Side-chain recognition at the glutamine amidotransferase domain of GMP synthase

A surface that mixes aromatic rings with charged and hydrogen-bonding groups poses a double problem: a binder must cover the rings while compensating the polar groups for the water they lose. The glutamine amidotransferase type-1 domain of Aspergillus fumigatus GMP synthase presented such a surface to a 90-residue minibinder. All structures and binding outcomes described here were predicted by computation, and none was measured.

Target sequence: TILTLDFGSQYTHLITRRLREIGVYSEMLPCTQKLADLPFKPKGIILSGGPYSVYEDGAPHADPAVFELGVPVLGICYGLQEIAYRLGKDNVVAGTAREYGHADLNAQRLDNQGHVDKLFAGLEEHVKVWMSHGDKLVKLPEGFHTIATTANSEYAGIAHETKPVYGIQFHPEVTHTPDGAKLLRNFAVDICGANPN

Starting binder sequence: GRRGRGYSDSFINALEDLGFVYLDTGDEEALERFFEELYREVPDKEAVDEIYELFQRYVRRVKREPDAMNEEFSNRLMRDLVRDLIDLLL

The predicted pose of the binder on its target:
């Protein structure tokens, strides 16, 4: 089971839909869900996007146990920013311009040891993605390396050097990101080990 | 100076995301349910009317487009919507 924590995105149900389309069982629960109270053990966790800014009072934040459970984590948009903000308040700022629309993603395809990153396995080096954000990362969080960039987002994709924790600024769950389903399959099946069916 | 309407960035972001979800899915019922909630929760009903009318213009643009997946169309639609929401609410 893949657990999706819903941070209030209008897109969150699309994540669940895409996982079901590839045969992967998933549960969507509120971002306030305490992991100690789960009636199941997830094979991986997705942090959804949301309309909030991580640095504002009242913004939703993930249960810290998400990062301590030992399963892979993928942060999408707000979820990426939550991962980064947790490691340093100055990692996320309001962008100088809101970014909405298609962008050309340059997937570096290499991990910090020169290997193709598992998240982008089988994708072209340059792919079209859909961006929908006002805030962005301005610093690489401690322990992470960059795995993808766009012209306006230097840290459009990041991965932890030793843990299976990933973040992306673009939306893989929407039809306007044509290769998004393959990325979600790479995460859910290849990284998390969630068996299709 | 401050802009005079007082809406939070998260409110504006939610509206922008609603617009894209409609573009991506065509789900008018979800859009109408969102506005039913806005009419219940937001005291400034005239502001909600202005937002609703803005969205109806964009819904009509999407319905007239033969291919809503077209990159130029979708990028321009969303940039126009974001600009108009900012101008209206900030």

The binder's first helix ran from target Pro51 and Tyr52, past Gln10 and Tyr11, to the loop bearing Val174, Thr175 and His176. Its fourth helix lay against the target strands carrying Tyr100, His102 and Trp130. Each variant was made from, and compared with, the best design up to that point, called the working design.

With binder Ser10 changed to Ala, the predicted interaction with the target was essentially unaffected. Both side chains rested against target Pro51 and Tyr52, which suggested that the serine hydroxyl contributed little at this end of the first helix. The starting sequence remained the working design.

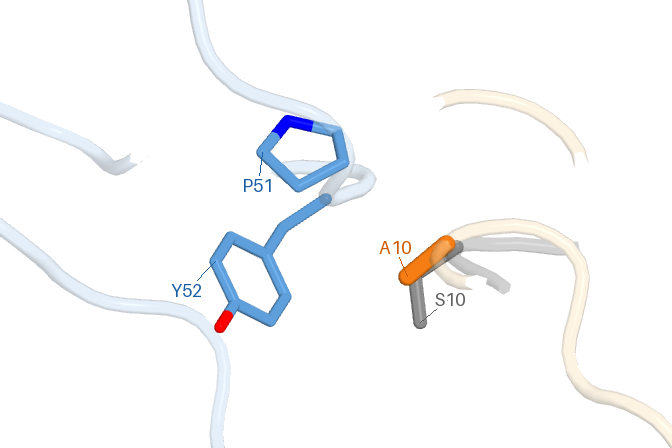
Binder Ser10 to Ala beside target Pro51 and Tyr52, with the old side chain gray, the new one orange and the target residues blue. Here and below, any dashes link polar atoms that lie close in one sampled model; the discussion ignores those that don't recur across predictions.

Ala14 to Met, Leu18 to Ala and Ala30 to Tyr together amounted to a predicted loss for binding. In the first helix, Ala14 had lain against target Pro51 and Leu18 had grazed target Gln10, while Ala30 in the second helix had no regular partner. The variant could not be placed reliably on the target, so contacts offered no explanation, and it was set aside.

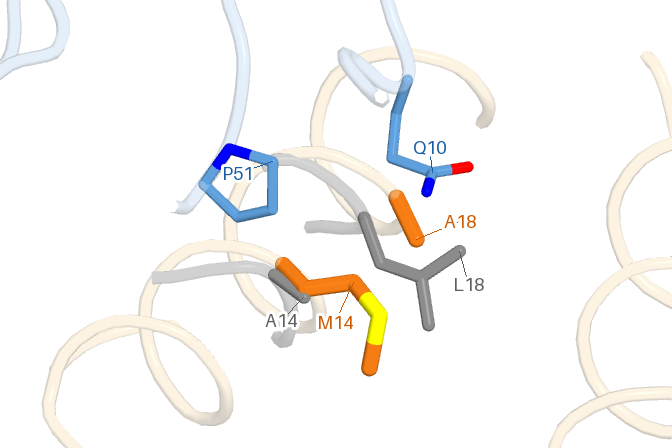
Binder Ala14 to Met and Leu18 to Ala, with target Gln10 and Pro51.

The binder with Ser10 to Arg, Leu18 to Ala and Asn75 to Leu was predicted to fall far short of the working design. It adopted no dependable orientation and was dropped. Arginine may have been too large beside target Pro51 and Tyr52, and leucine could not reproduce the side-chain hydrogen bonding of Asn75, in the fourth helix, to target His102. The effects of the three replacements could not be separated.

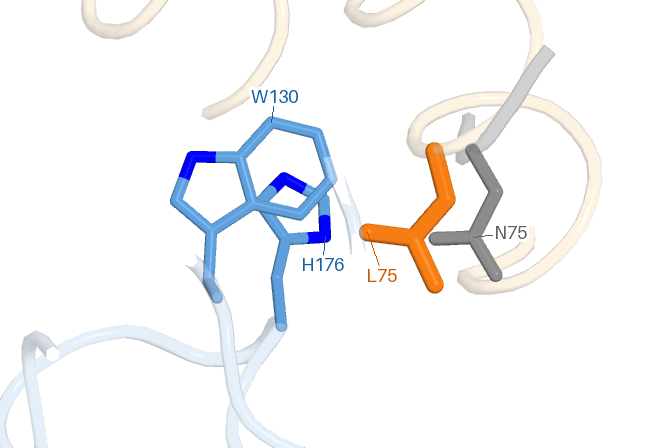
Binder Asn75 to Leu, with the old binder superimposed on the new pose and target Trp130 and His176 drawn.

Incorporating Val21 to Gln sharply reduced the computed affinity. This first-helix valine had nestled against target Gln10 and Tyr11, and with glutamine in its place the binding geometry became uncertain. A compact hydrocarbon probably suited the spot better than a longer, flexible amide in need of hydrogen-bond partners. Valine was retained.

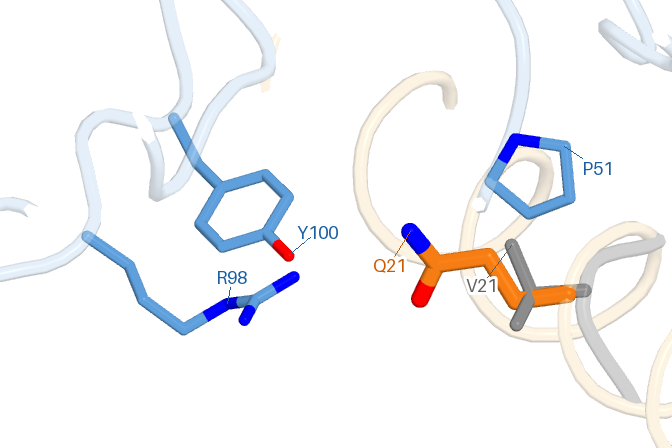
Binder Val21 to Gln, with the old binder superimposed on the new pose and target Pro51, Arg98 and Tyr100 drawn.

When Ala14 to Met, Ala68 to Pro and Asn70 to Ser were made together, predicted binding went up. Where Ala14 had touched target Pro51, the longer methionine reached target Gln10. In the binder loop, Pro68 only brushed target His176, giving up the backbone hydrogen bond made by alanine, while binder Leu23 came to rest on that histidine. Position 70 made no lasting contact in either form. The methionine's reach or a loop stiffened by proline may have helped, though neither was tested alone. This variant became the working design.

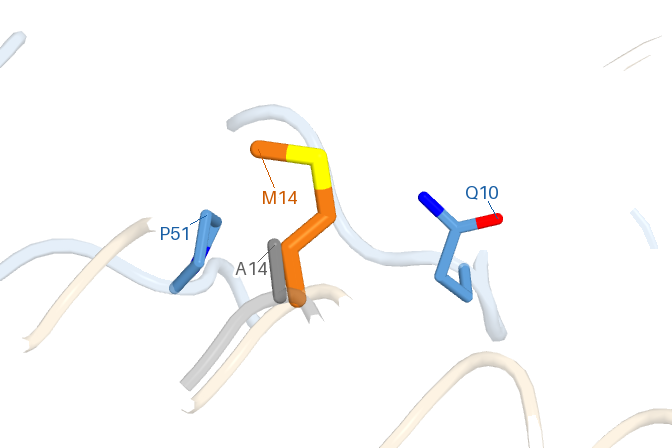
Binder Ala14 to Met, with target Gln10 and Pro51.

Under the Asp9 to Tyr replacement, the modelled interaction was slightly disfavoured. The aspartate, early in the first helix, had only skimmed target Arg98, and tyrosine made similarly faint contact with Arg98 and Pro51. Elsewhere, binder Met14, Val21 and Met69 lost their packing against target Gln10, Tyr11 and Thr175, respectively. The ring seemed to offer too little in return, and the working design stood.

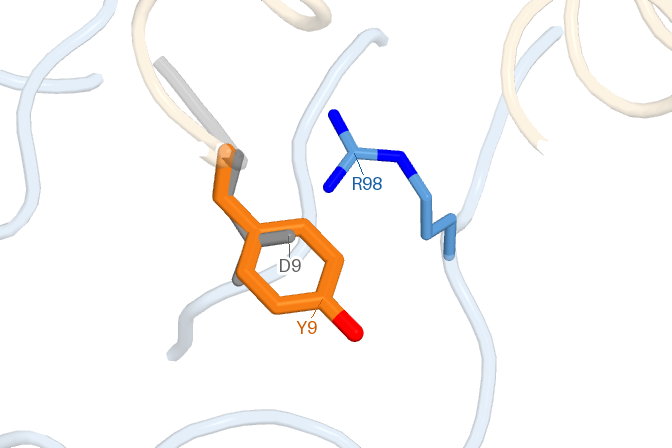
Binder Asp9 to Tyr, with target Arg98.

Leu23 to Tyr counted as a loss for predicted binding. Tyrosine preserved the first helix's packing against target His176 and added a hydrogen bond to it. However, binder Met69 parted from target Thr175, binder Asn75 lost its bond to the backbone of target His102, and binder Glu71 came near the like charge of target Asp104. The larger ring apparently gained its local bond at the expense of the wider fit, and leucine stayed.

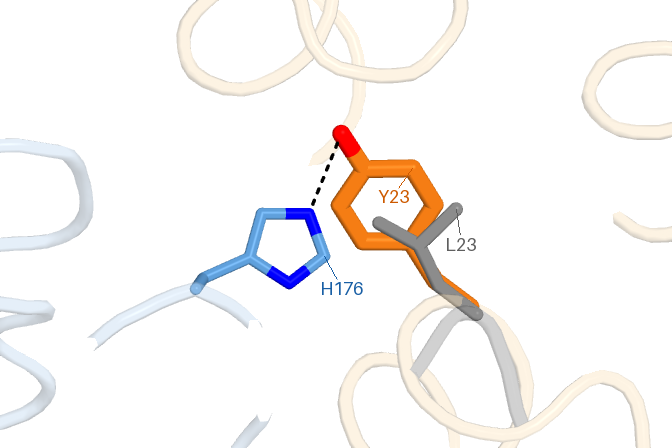
Binder Leu23 to Tyr, with target His176.

The binder carrying Asp9 to Tyr, Leu18 to Ala and Ala30 to Tyr was predicted to outbind the working design, and took its place. Unlike alanine, Tyr30 reached across from the second helix, hydrogen bonding to target Gln10 and leaning on target His13. Tyr9 had no consistent partner, and Ala18, like leucine, scarcely met Gln10. Tyr30 offered the most visible explanation, but its contribution was not isolated. Met14, Ala18 and Tyr30 had fared poorly together in the starting sequence, so their effect seemed to depend on the accompanying residues at positions 9, 68 and 70.

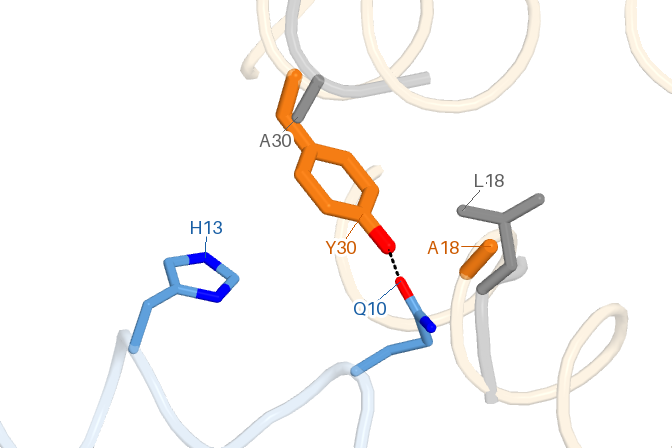
Binder Ala30 to Tyr and Leu18 to Ala, with target Gln10 and His13.

Introducing Asp17 to Trp, Met69 to Tyr and Asn75 to Pro greatly lowered the expected affinity. Asp17, midway along the first helix, had hydrogen bonded to target Tyr11, Tyr100 and Ser132. Tryptophan lay against target Tyr11 and His171, bonding only through its backbone to Tyr11. In the loop, Tyr69 kept contact with target His176 but lost Thr175. Pro75 gave up the hydrogen bonds to target His102 and may also have strained the fourth helix. Loss of the aspartate's polar network was thus one plausible cause among several, and none of the replacements was kept.

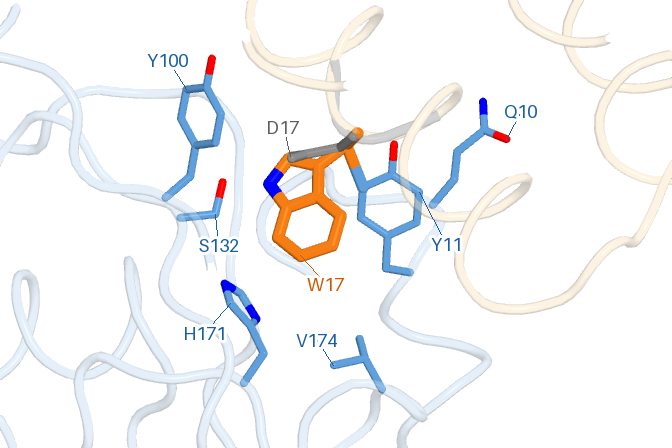
Binder Asp17 to Trp, with target Gln10, Tyr11, Tyr100, Ser132, His171 and Val174.

When binder Asp24 was changed to Glu, computed binding went down steeply. The aspartate had fitted against target Val174, Thr175 and His176, hydrogen bonding to both backbone and side chains of the latter two. Glutamate kept much of this and gained a salt bridge to target Arg18, but it lost the packing on His176, the bond to that residue's backbone and the bond from its own backbone to Thr175. Since the charge was unchanged, the extra methylene group was the likely difficulty. Aspartate was retained.

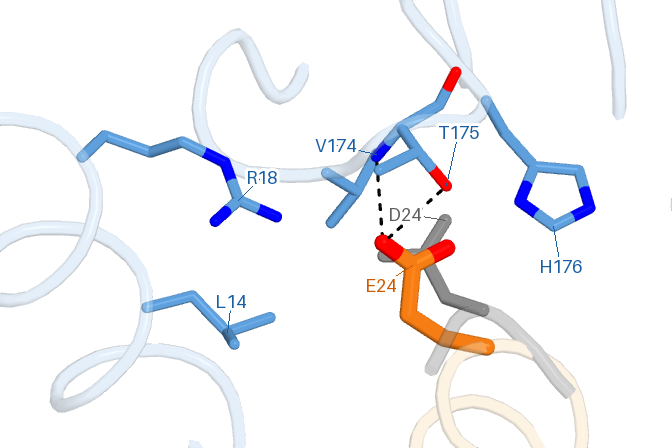
Binder Asp24 to Glu, with target Leu14, Arg18, Val174, Thr175 and His176.

With Ser10 to Ile, Phe20 to Ile and Asp24 to Ser, all in the first helix, the predicted interaction was strongly disfavoured. Ser10 had touched target Pro51, and Phe20 had sat among target Tyr11, Trp130, Val174 and His176. Isoleucine presumably filled that largely aromatic hollow less well, and serine was unlikely to sustain the hydrogen bonding of Asp24. No trustworthy complex emerged to check these ideas, and the variant was discarded.

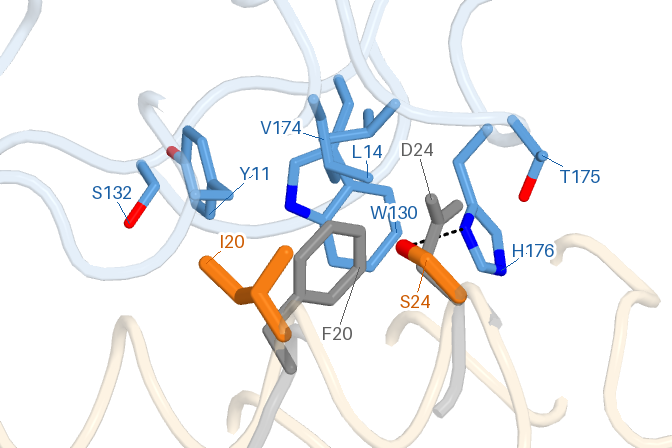
Binder Asp24 to Ser and Phe20 to Ile, with target residues including Tyr11, Trp130, Val174, Thr175 and His176.

Asn13 to Ile, Asp17 to Ile and Asn75 to Leu came out as a heavy loss for modelled binding. Asn13 had hydrogen bonded to target Arg98 and the backbone of Pro51, Asp17 to the cluster of target hydroxyls, and Asn75 to target His102. Hydrocarbon side chains could supply none of these bonds. The binder's placement was left unresolved, as was each replacement's share of the loss, and the working design was unchanged.

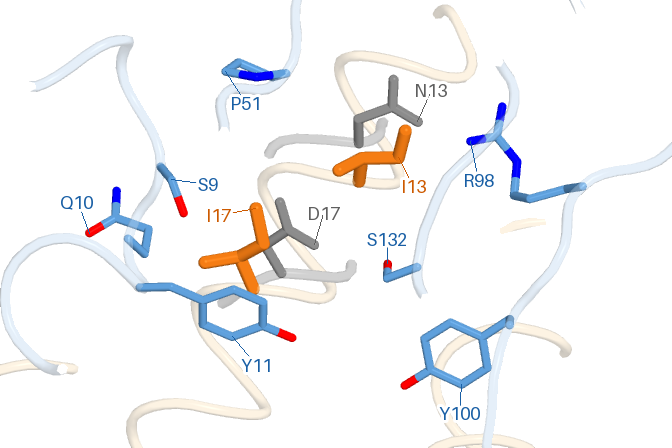
Binder Asp17 to Ile and Asn13 to Ile, with target residues including Tyr11, Pro51, Arg98, Tyr100 and Ser132.

The binder with Glu16 to Gly surpassed the working design in predicted binding and was carried forward. Glutamate had formed a salt bridge with target Arg98 and a backbone hydrogen bond to target Tyr100. Glycine hardly touched Tyr100, but binder Val82 now packed against that residue. Removing a side chain from the first helix may have let the fourth settle against the target, outweighing both the lost ion pair and glycine's usual cost to a helix.

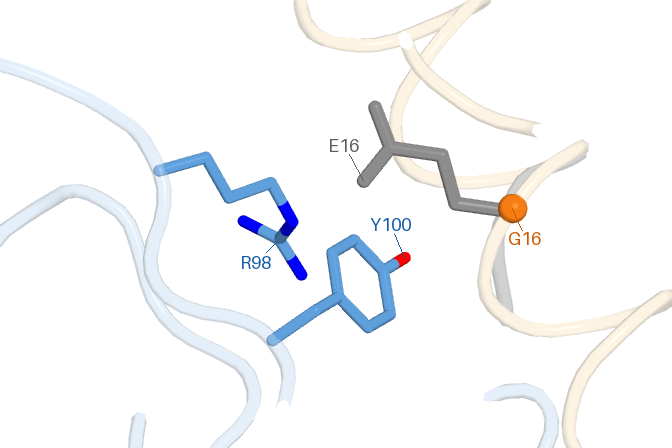
Binder Glu16 to Gly, with target Arg98 and Tyr100.

Incorporating Asn75 to Met raised the predicted affinity. Methionine surrendered the hydrogen bonds to target His102, kept contact with Gly101 and lay against Trp130, which binder Met78 no longer touched. Farther away, binder Tyr9 settled onto target Thr96 and Ala97. A flexible, polarizable thioether beside an indole ring was plausibly worth more than the amide's bonds. Leucine and proline had appeared here only alongside other replacements, so they gave no direct comparison. Met75 joined the working design.

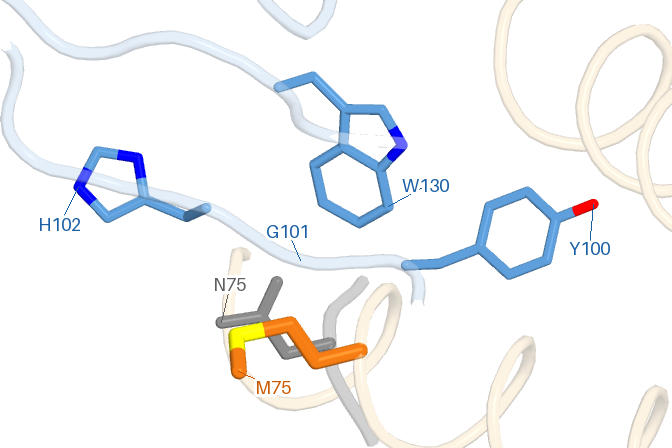
Binder Asn75 to Met, with target Tyr100, Gly101, His102 and Trp130.

On changing binder Gly16 to Phe, expected binding went down. The new ring lay against target Tyr100, and binder Asp27 gained a salt bridge to target Arg17. However, binder Tyr9 left target Thr96 and Ala97, and binder Asn13 lost its bond to the backbone of target Pro51. As with glutamate, bulk at position 16 seemed to compromise neighbouring contacts, and glycine was kept.

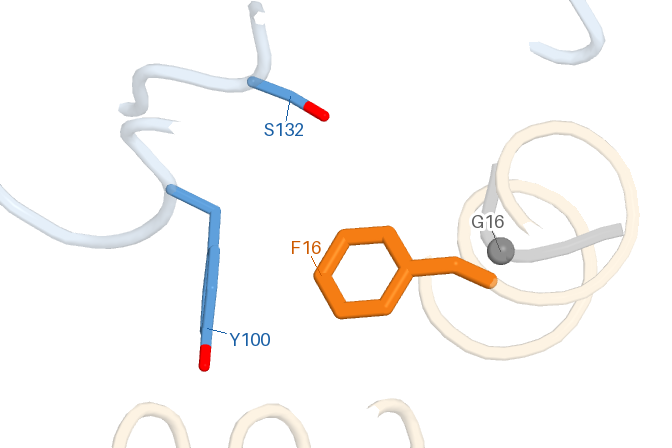
Binder Gly16 to Phe, with target Tyr100 and Ser132.

The best design overall therefore carried Asp9 to Tyr, Ala14 to Met, Glu16 to Gly, Leu18 to Ala, Ala30 to Tyr, Ala68 to Pro, Asn70 to Ser and Asn75 to Met. Its interface was modelled with confidence, and its predicted binding was far better than that of the starting binder.

Final binder sequence: GRRGRGYSYSFINMLGDAGFVYLDTGDEEYLERFFEELYREVPDKEAVDEIYELFQRYVRRVKREPDPMSEEFSMRLMRDLVRDLIDLLL

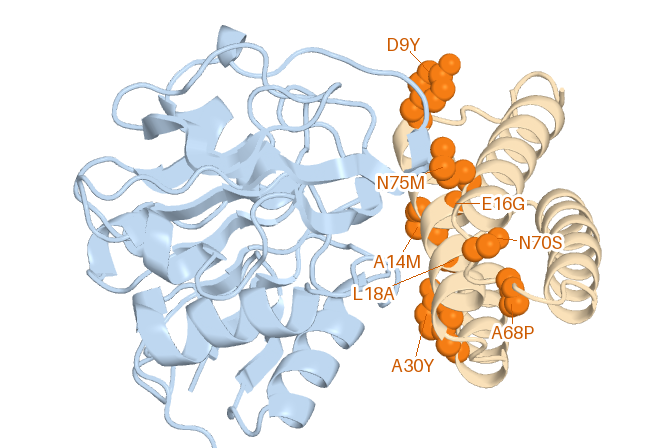
The whole final complex, with the target pale blue, the binder pale orange and side chains that differ from the start as orange spheres.

The predictions favoured a first helix with closely fitted polar groups: Asn13 beside target Pro51 and Arg98, Asp17 among target Tyr11, Tyr100 and Ser132, and the short carboxylate of Asp24 against target Thr175 and His176. Between these, they favoured aromatic Phe20 in the hollow by target Trp130, compact Val21 against target Gln10 and Tyr11, and glycine at position 16. From the other helices, flexible Met75 covered target Trp130 and Tyr30 reached target Gln10 and His13. Single replacements supported the preferences at binder positions 16, 21, 24 and 75, whereas the others rested on contacts and combined changes. The predictions argued against lengthening Asp24, putting a long polar side chain at 21, adding bulk at 16 or 23, and trading the first helix's hydrogen-bond network for hydrophobic side chains.